Biochemist: The target is the DUF2283 domain-containing protein from Chryseobacterium, and the binder is an antibody Fv. Residues are counted from 1 along each chain shown.
Target: MKVFDYQNQDGKFIFISKDFPKSIEEKEVNLPKSIVIDYEIKHNATTHELHIKESRNGNILVYDVTNLSHNTLQKLIEDIKKSIRMNNFYLHKHFIPVS
Starting antibody, heavy chain H and light chain L: VH: QVQLQESGPGLVKPSETLSLTCTVSGGSISDYYWSWVRQPPGKGLEWIGYIFYDGFANYNPSLKSRLTISVDMSKSQFSLTLSSATAADTAVYYCARVGRYRSSLVLDYWGQGTLVTVSS VL: DIVMTQSPLSLPVTPGEPASISCRSSQSLQYFRGKNYVAWYLQKPGQSPQLLIYLASYRLSGVPDRFSGSGSGTDFTLKISRVEAEDVGVYYCMQNLLLPYTFGQGTRLEIK

The predicted pose of the binder on its target:
């Protein structure tokens, strides 16, 4: 799936995708932040892929992010890292002192 | 500290439905996935499935056609039913919490287990 | 399904000596920036399994540091530097990269 833009919204990432060149219609693909547990960027000779480990269906999701600008991709990566850090705090949720 | 306790009938007749409930205390059921695992006597562990508090569940494909996992938020419980029981379903059944550690999902707290025997 | 194969299945050990348990997966468990999606559990006699190690090498809080995990890809090892009497039980590896989660067949550690 080719991604052309993304939006960081409360509770989810929205990927703007097109079935290029067969369709000019933009599609929104939602990724709930709560189910994202890990990520990886893979760089191939001509493409960049975002791999997501998600907990709801136990899948590895793959997005072609080659068409994102460098700045947009970096922002996406930082937003994903933040979401994963928040999700990883659940182990200590019931023992966190009030500060 | 979170605690999990299995309950249900210890004896099930062949072709009938095996039903178990796990009661969760000392923690919030809404923050985690919750899993069932079974162990036939003297044998190894088999993951059955897990559920999120919103009712979305995933099942081991080997059991999926007979298996339902459900959650009752008001009682802090989640449940297992396995229809058309056979002797192969005789096992100790454990409930467990699915914890998150460095982007890995693992079974970090387990109940004591309950033996279910499928026999005529 | 990813098959997890343990060896040995039975491991008699003299107290104070090291122990080593092997686990091999039918496909690579290494993903997401080099992480290895393997956990190790101990089931002491008459008890439920307890988590020891996640991501191949990270000890859960409260697990003694004589336990260590290592390996990558398809080959993983749990080591106990000096076996104590309380370490007796059955050790299981588990993969959690893909559903269904699958366990090795177990390694019974015994004091000889």
């Amino acid at each position: 799936m080719k991604v052309f833009d993304y939006q960081n919204q409360d509770g989810k990432f929205i990927f703007i995708s097109k079935d290029f060149p067969k369709s000019i219609e933009e599609k929104e693909v939602n990724l709930p932040k709560s189910i994202v547990i890990d990520y990886e960027i893979k760089h191939n000779a001509t493409t960049h892929e975002l791999h997501i480990k998600e907990s709801r269906n136990g899948n590895i999701l793959v997005y072609d992010v080659t068409n994102l600008s460098h700045n947009t991709l970096q922002k996406l990566i930082e937003d994903i890292k933040k979401s994963i850090r928040m999700n990883n705090f659940y182990l200590h949720k019931h023992f966190i002192p009030v500060s | 500290q979170v605690q999990l306790q299995e309950s249900g009938p210890g004896l099930v007749k062949p072709s009938e439905t095996l039903s178990l409930t796990c009661t969760v205390s000392g923690g919030s059921i809404s923050d985690y996935y919750w899993s069932w695992v079974r162990q036939p006597p003297g044998k190894g562990l088999e993951w059955i499935g897990y559920i999120f508090y919103d009712g979305f569940a995933n099942y081991n494909p080997s059991l999926k056609s007979r298996l339902t996992i459900s959650v009752d938020m008001s009682k802090s419980q989640f449940s297992l039913t396995l229809s058309s029981a056979t002797a192969a379903d005789t096992a100790v059944y454990y409930c467990a919490r699915v914890g998150r550690y460095r982007s890995s999902l693992v079974l970090d707290y387990w109940g004591q287990g309950t033996l279910v025997t499928v026999s005529s | 399904d990813i098959v997890m194969t343990q060896s040995p299945l039975s491991l008699p050990v003299t107290p104070g000596e090291p122990a080593s348990i092997s686990c091999r997966s039918s496909q690579s468990l290494q993903y997401f920036r080099g992480k290895n999606y393997v956990a190790w559990y101990l089931q002491k006699p008459g008890q439920s399994p307890q988590l020891l190690i996640y991501l191949a090498s990270y000890r859960l809080s409260g697990v003694p540091d004589r336990f260590s995990g290592s390996g990558s890809g398809t080959d993983f090892t749990l080591k106990i530097s000096r076996v104590e009497a309380e370490d007796v039980g059955v050790y299981y590896c588990m993969q959690n990269l893909l559903l269904p989660y699958t366990f090795g067949q177990g390694t019974r550690l015994e004091i000889k």
Every structure here, and every gain, loss or lack of change in binding, is a computational estimate and not a measurement. The first mutant is H:N58D, in CDR-H2. What does N58 do beforehand?

Structural biologist: Its side chain hydrogen-bonds to the backbone of the target's R56 and packs against the target's N57. The replacement is predicted to impair binding, so N58 stays. The model no longer settles on a reliable pose, which leaves no new contacts to read. Probably the negative charge suits this spot less well than the neutral amide.

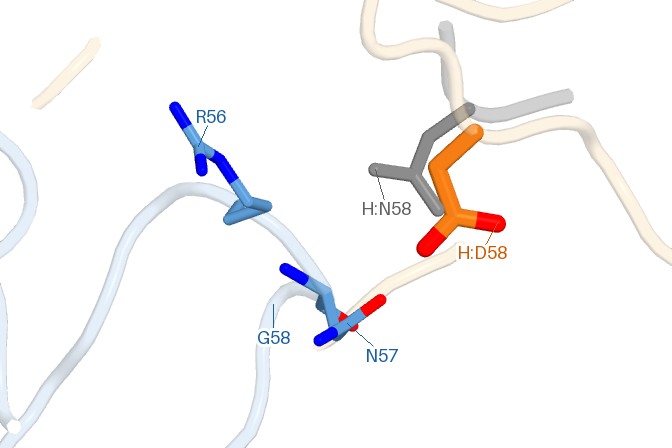
H:N58D, with the target's R56, N57 and G58 in blue, the old side chain in gray and the new one in orange. Here and below, any dashes link polar atoms that lie close in one sampled model; only those that persist from model to model count as bonds in the text.

Biochemist: Next is H:S103L, in CDR-H3. That serine looks busy.

Structural biologist: It is. It hydrogen-bonds to the backbone of the target's I37 and to N88, and it packs on I37 and D38. Even so, the mutant is predicted to improve binding, and L103 enters the working design. The leucine packs on the target's D38 and I84. Some contacts elsewhere go, including a hydrogen bond from L:Y37 to D38. The likely gain is a greasy side chain resting against the greasy I84, which outweighs the lost polar contacts.

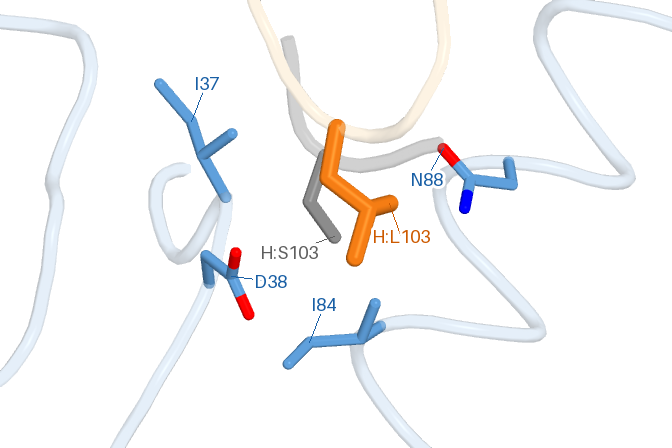
H:S103L, with the target's I37, D38, I84 and N88.

Biochemist: H:G26F puts a large aromatic ring in CDR-H1, where glycine has no steady contact with the target. Does it find one?

Structural biologist: No, and predicted binding is essentially unchanged, so G26 stays. The phenylalanine makes no steady contact either, which fits the flat result.

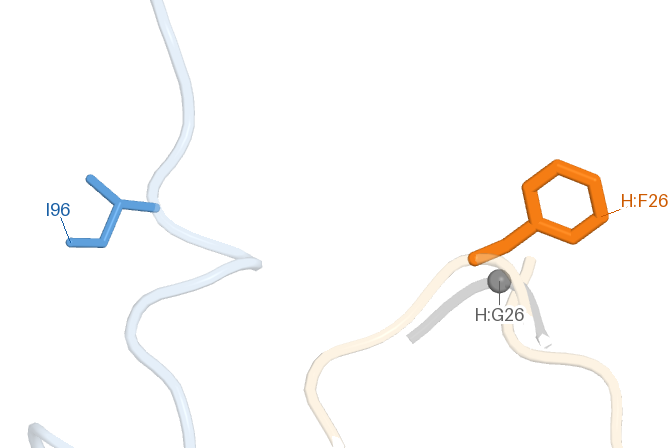
H:G26F, with the target's I96.

Biochemist: Now a pair, H:D31H in CDR-H1 and H:R100T in CDR-H3. In the working design, D31 only grazes the target's Y90 and L91, while R100 hydrogen-bonds to N88.

Structural biologist: Together they are predicted to improve binding, and both are carried forward. H31 now packs on Y90 and L91, whereas T100 makes only slight contact with N88 and L91. An aromatic histidine probably suits Y90 and L91 better than a charged aspartate does, but the pair is never split, so neither replacement can claim the gain.

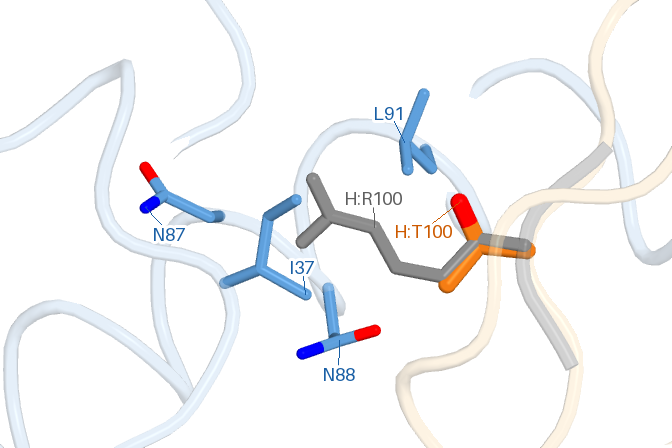
H:R100T, with the target's I37, N87, N88 and L91.

Biochemist: Another pair: H:D108S, in CDR-H3, and L:L99E, in CDR-L3. D108 has no steady contact with the target, and L99 packs on G58.

Structural biologist: This mutant is predicted to impair binding, and the working design keeps D108 and L99. S108 still touches nothing steadily and E99 still packs on G58, but the whole pose shifts, and H:N58 picks up a hydrogen bond to the backbone of the target's S55. The contacts don't explain the loss, and the pair doesn't show which replacement causes it.

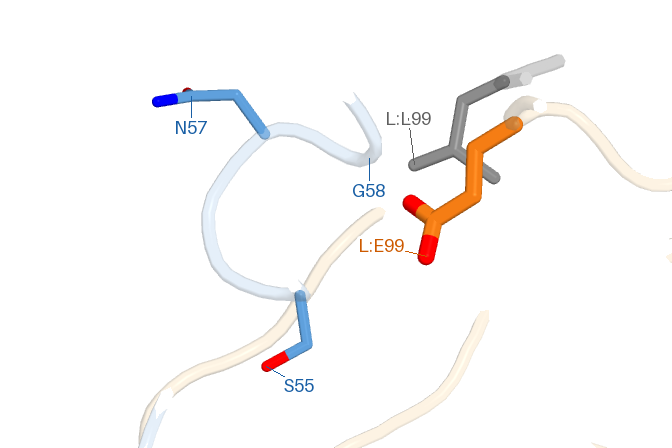
L:L99E, with the target's S55, N57 and G58.

Biochemist: L:R33H is in CDR-L1. R33 forms a salt bridge with the target's D38 and hydrogen-bonds to Y39 and E40. What does histidine keep?

Structural biologist: Both hydrogen bonds: one from its side chain to the backbone of Y39, one from its own backbone to E40. It also packs on E40, but the salt bridge is gone, as is a backbone hydrogen bond from L:F32 to E40. Binding is predicted to stay about the same, so R33 remains for now. Perhaps D38 can spare this partner because L:K35 also forms a salt bridge with it.

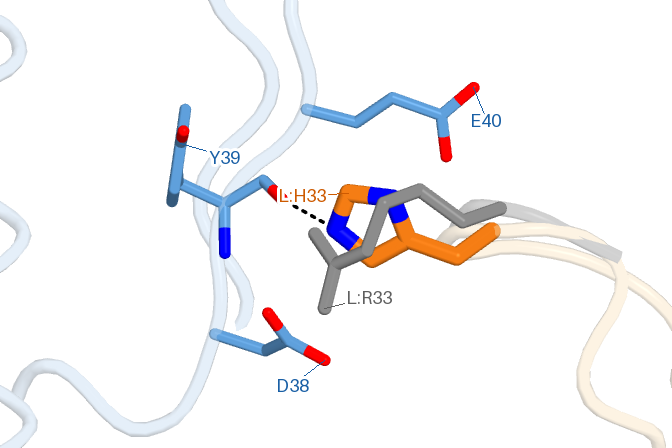
L:R33H, with the target's D38, Y39 and E40.

Biochemist: That makes L:K35I a natural comparison. It removes the other positive charge facing D38.

Structural biologist: This time binding is predicted to be strongly impaired, and K35 stays. No dependable pose remains, even though R33 is still present in this mutant. A likely reason is that isoleucine offers the acidic D38 no charge to pair with.

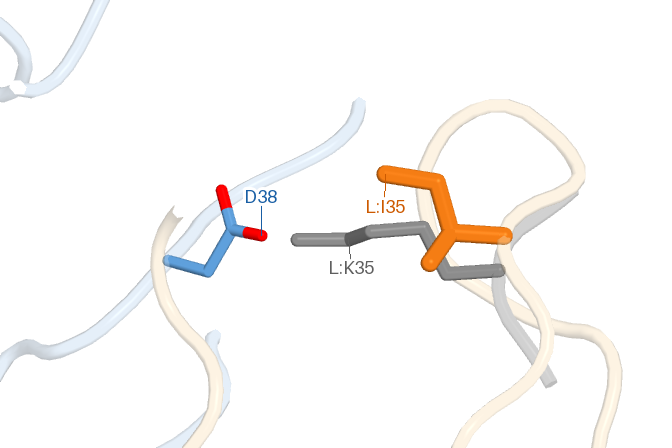
L:K35I, with the target's D38.

Biochemist: Back to CDR-H3 for H:L103I, one greasy side chain for another of the same size. L103 packs on the target's D38 and I84.

Structural biologist: The mutant is predicted to impair binding strongly, so L103 stays. Yet I103 packs on I37, D38, I84 and V98, more residues than leucine reaches, and H:T100 gains packing on L91. The contacts don't account for the result. What it does show is that being greasy is not enough at this position.

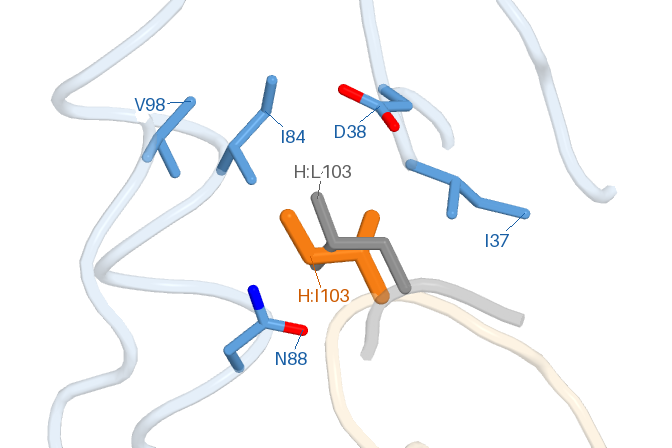
H:L103I, with the target's I37, D38, I84, N88 and V98.

Biochemist: L:R33H returns, now joined by H:L105Q in CDR-H3. L105 packs on the target's I37.

Structural biologist: The pair is predicted to improve binding, and both replacements join the working design. Q105 still packs on I37, and H33 makes the same contacts as before. Since R33H alone, in this same background, leaves the prediction flat, the gain appears to need Q105. Whether Q105 would manage it alone is untested, and the listed contacts don't say why it helps.

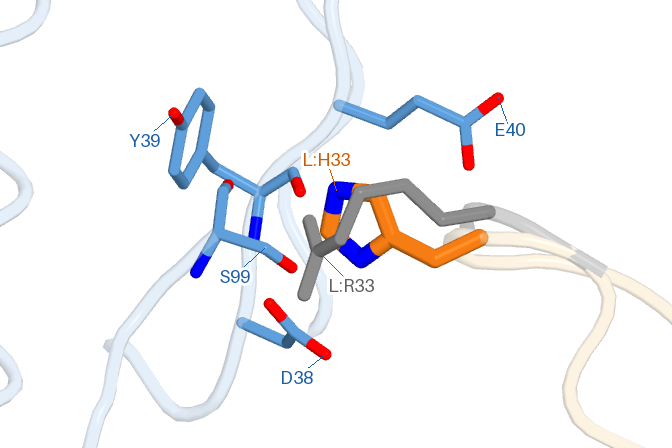
L:R33H, with the target's D38, Y39, E40 and S99.

Biochemist: Next, H:Y32F in CDR-H1 with L:Y37M in CDR-L1. Y32 packs on the target's L91 and hydrogen-bonds to its backbone, and Y37 packs on K53.

Structural biologist: Binding is predicted to be strongly impaired, so both tyrosines stay. The model finds no trustworthy pose. Phenylalanine lacks the hydroxyl that tyrosine uses for its hydrogen bond, and methionine lacks an aromatic ring. Either change could matter, and the pair can't separate them.

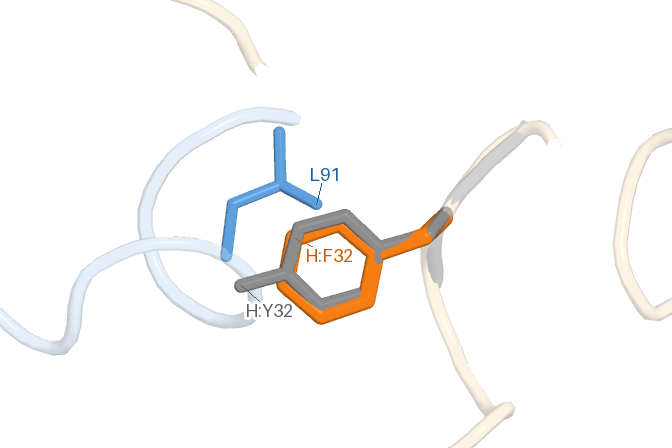
H:Y32F laid onto the earlier design's pose, with the target's L91.

Biochemist: L:F32T and L:L98V come together, in CDR-L1 and CDR-L3. F32 packs on D38, Y39, E40, H51, I52, K53 and I60 of the target, and L98 packs on I60.

Structural biologist: That mutant is also predicted to impair binding strongly, and again the pose is lost. F32 and L98 are kept. Threonine is much smaller and more polar than phenylalanine, so it probably can't cover so broad a patch, though L98V may contribute.

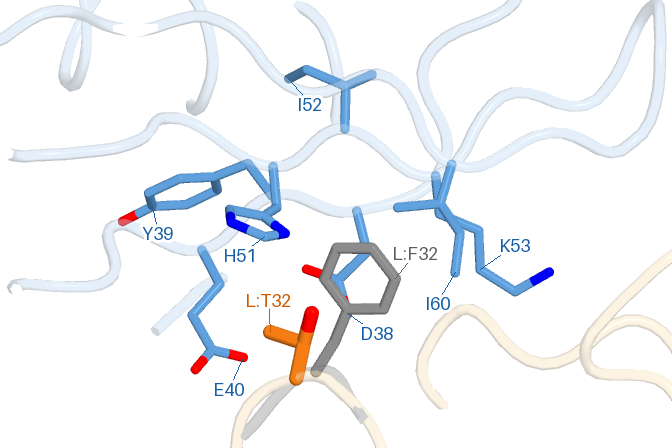
L:F32T laid onto the earlier design's pose, with the target's D38, Y39, E40, H51, I52, K53 and I60.

Biochemist: L:L99T revisits CDR-L3, where L99 packs on the target's G58.

Structural biologist: Here the replacement is predicted to improve binding, and T99 is carried forward. It still packs on G58, adds a side-chain hydrogen bond to the backbone of N57, and pairs backbone to backbone with G58. Nearby, L:L98 gains packing on N59, while H:N58 trades its hydrogen bond to R56 for packing on N57. A small polar side chain probably suits this exposed stretch of backbone better than a greasy one.

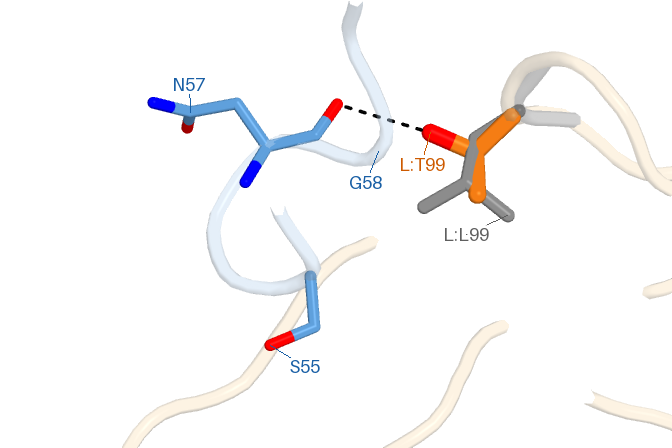
L:L99T, with the target's S55, N57 and G58.

Biochemist: L:F32I and L:K35R both fall in CDR-L1. F32 still covers its broad patch, and K35 still holds D38.

Structural biologist: Together they are predicted to impair binding strongly, so F32 and K35 stay. R35 keeps the salt bridge with D38. I32 keeps D38, Y39, E40 and K53 but loses H51, I52 and I60. That points towards the missing aromatic ring, without proving it.

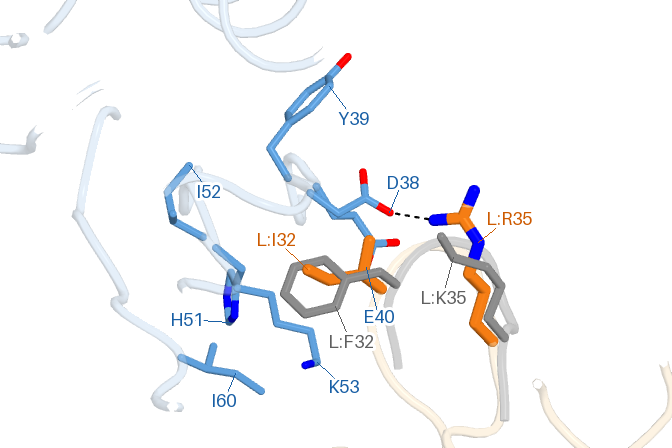
L:F32I and L:K35R, with the target's D38, Y39, E40, H51, I52, K53 and I60.

Biochemist: H:Y32W is paired with L:L97P in CDR-L3. Y32 packs on the target's L91. L97 packs on I60, and its backbone hydrogen-bonds to K53.

Structural biologist: A strong impairment is predicted here too, and neither replacement is kept. W32 still packs on L91, and P97 keeps the bond to K53 but loses I60. L:Y31 lets go of H51, and L:H33 loses its bond to Y39. The lost light-chain contacts fit the drop, but the two causes can't be separated.

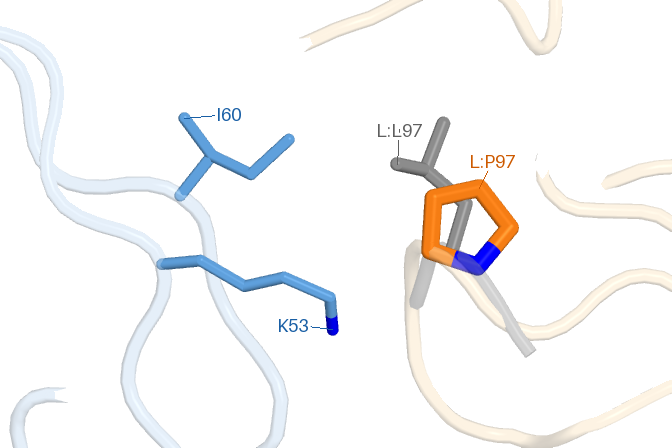
L:L97P, with the target's K53 and I60.

Biochemist: H:T100L is in CDR-H3. T100 now makes a hydrogen bond from its backbone to the target's H92.

Structural biologist: The prediction barely moves, so T100 stays. L100 gives up that bond and packs on L91, while H:Y33 and H:N58 gain hydrogen bonds to the backbone of R56 and N57. Gains and losses may simply offset each other.

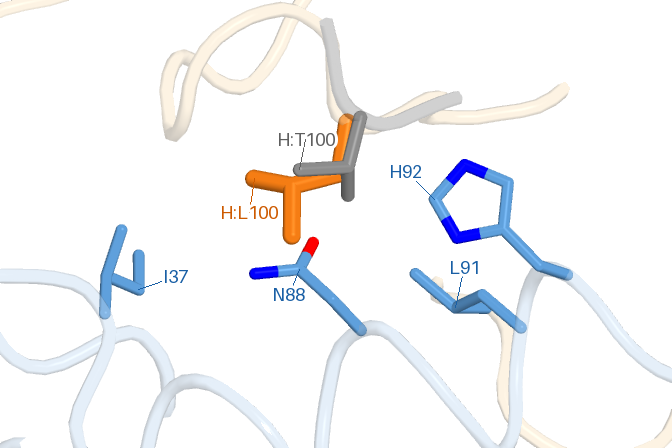
H:T100L, with the target's I37, N88, L91 and H92.

Biochemist: Which design stands at the end?

Structural biologist: The one carrying H:D31H, H:R100T, H:S103L, H:L105Q, L:R33H and L:L99T. It is predicted to bind far better than the starting antibody, with a confidently modelled interface.
Final antibody: VH: QVQLQESGPGLVKPSETLSLTCTVSGGSISHYYWSWVRQPPGKGLEWIGYIFYDGFANYNPSLKSRLTISVDMSKSQFSLTLSSATAADTAVYYCARVGTYRLSQVLDYWGQGTLVTVSS VL: DIVMTQSPLSLPVTPGEPASISCRSSQSLQYFHGKNYVAWYLQKPGQSPQLLIYLASYRLSGVPDRFSGSGSGTDFTLKISRVEAEDVGVYYCMQNLLTPYTFGQGTRLEIK

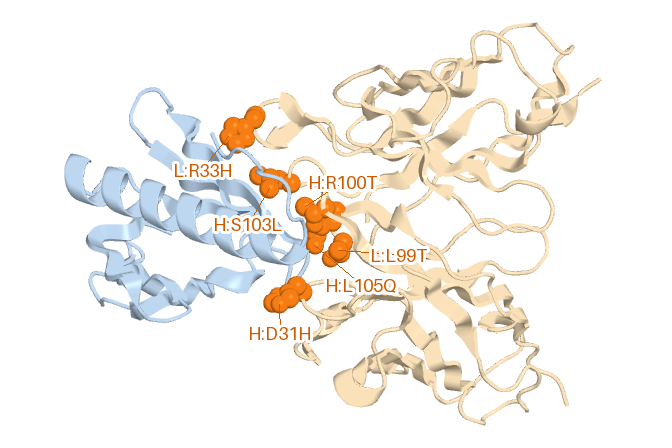
The whole final complex, with the target in pale blue, the binder in pale orange, and the side chains that differ from the start as orange spheres.

Biochemist: So what does this target want from a binder?

Structural biologist: The predictions favor a positive charge at L:35 facing D38. Lysine serves, isoleucine fails, and arginine keeps the contact but is tested only beside F32I. At L:33, arginine and histidine do equally well.

They favor phenylalanine at L:32, across the strands from D38 to I60. Threonine and isoleucine both come with large losses, though each has a partner. Leucines at L:97 and L:98 cover I60, and their replacements, also tested in pairs, fare badly.

At L:99, by the N57 and G58 backbone, threonine is favored over leucine; glutamate does poorly in a pair. At H:58, nearby, keep asparagine and avoid aspartate.

At H:103, leucine beats both serine and isoleucine, so shape seems to matter as well as greasiness. H:32 favors tyrosine against L91, as phenylalanine and tryptophan both appear in failing pairs. Histidine at H:31 and glutamine at H:105 look helpful, but neither is tested alone. H:100 accepts threonine or leucine, and H:26, away from the contacts, is a poor place to look for gains.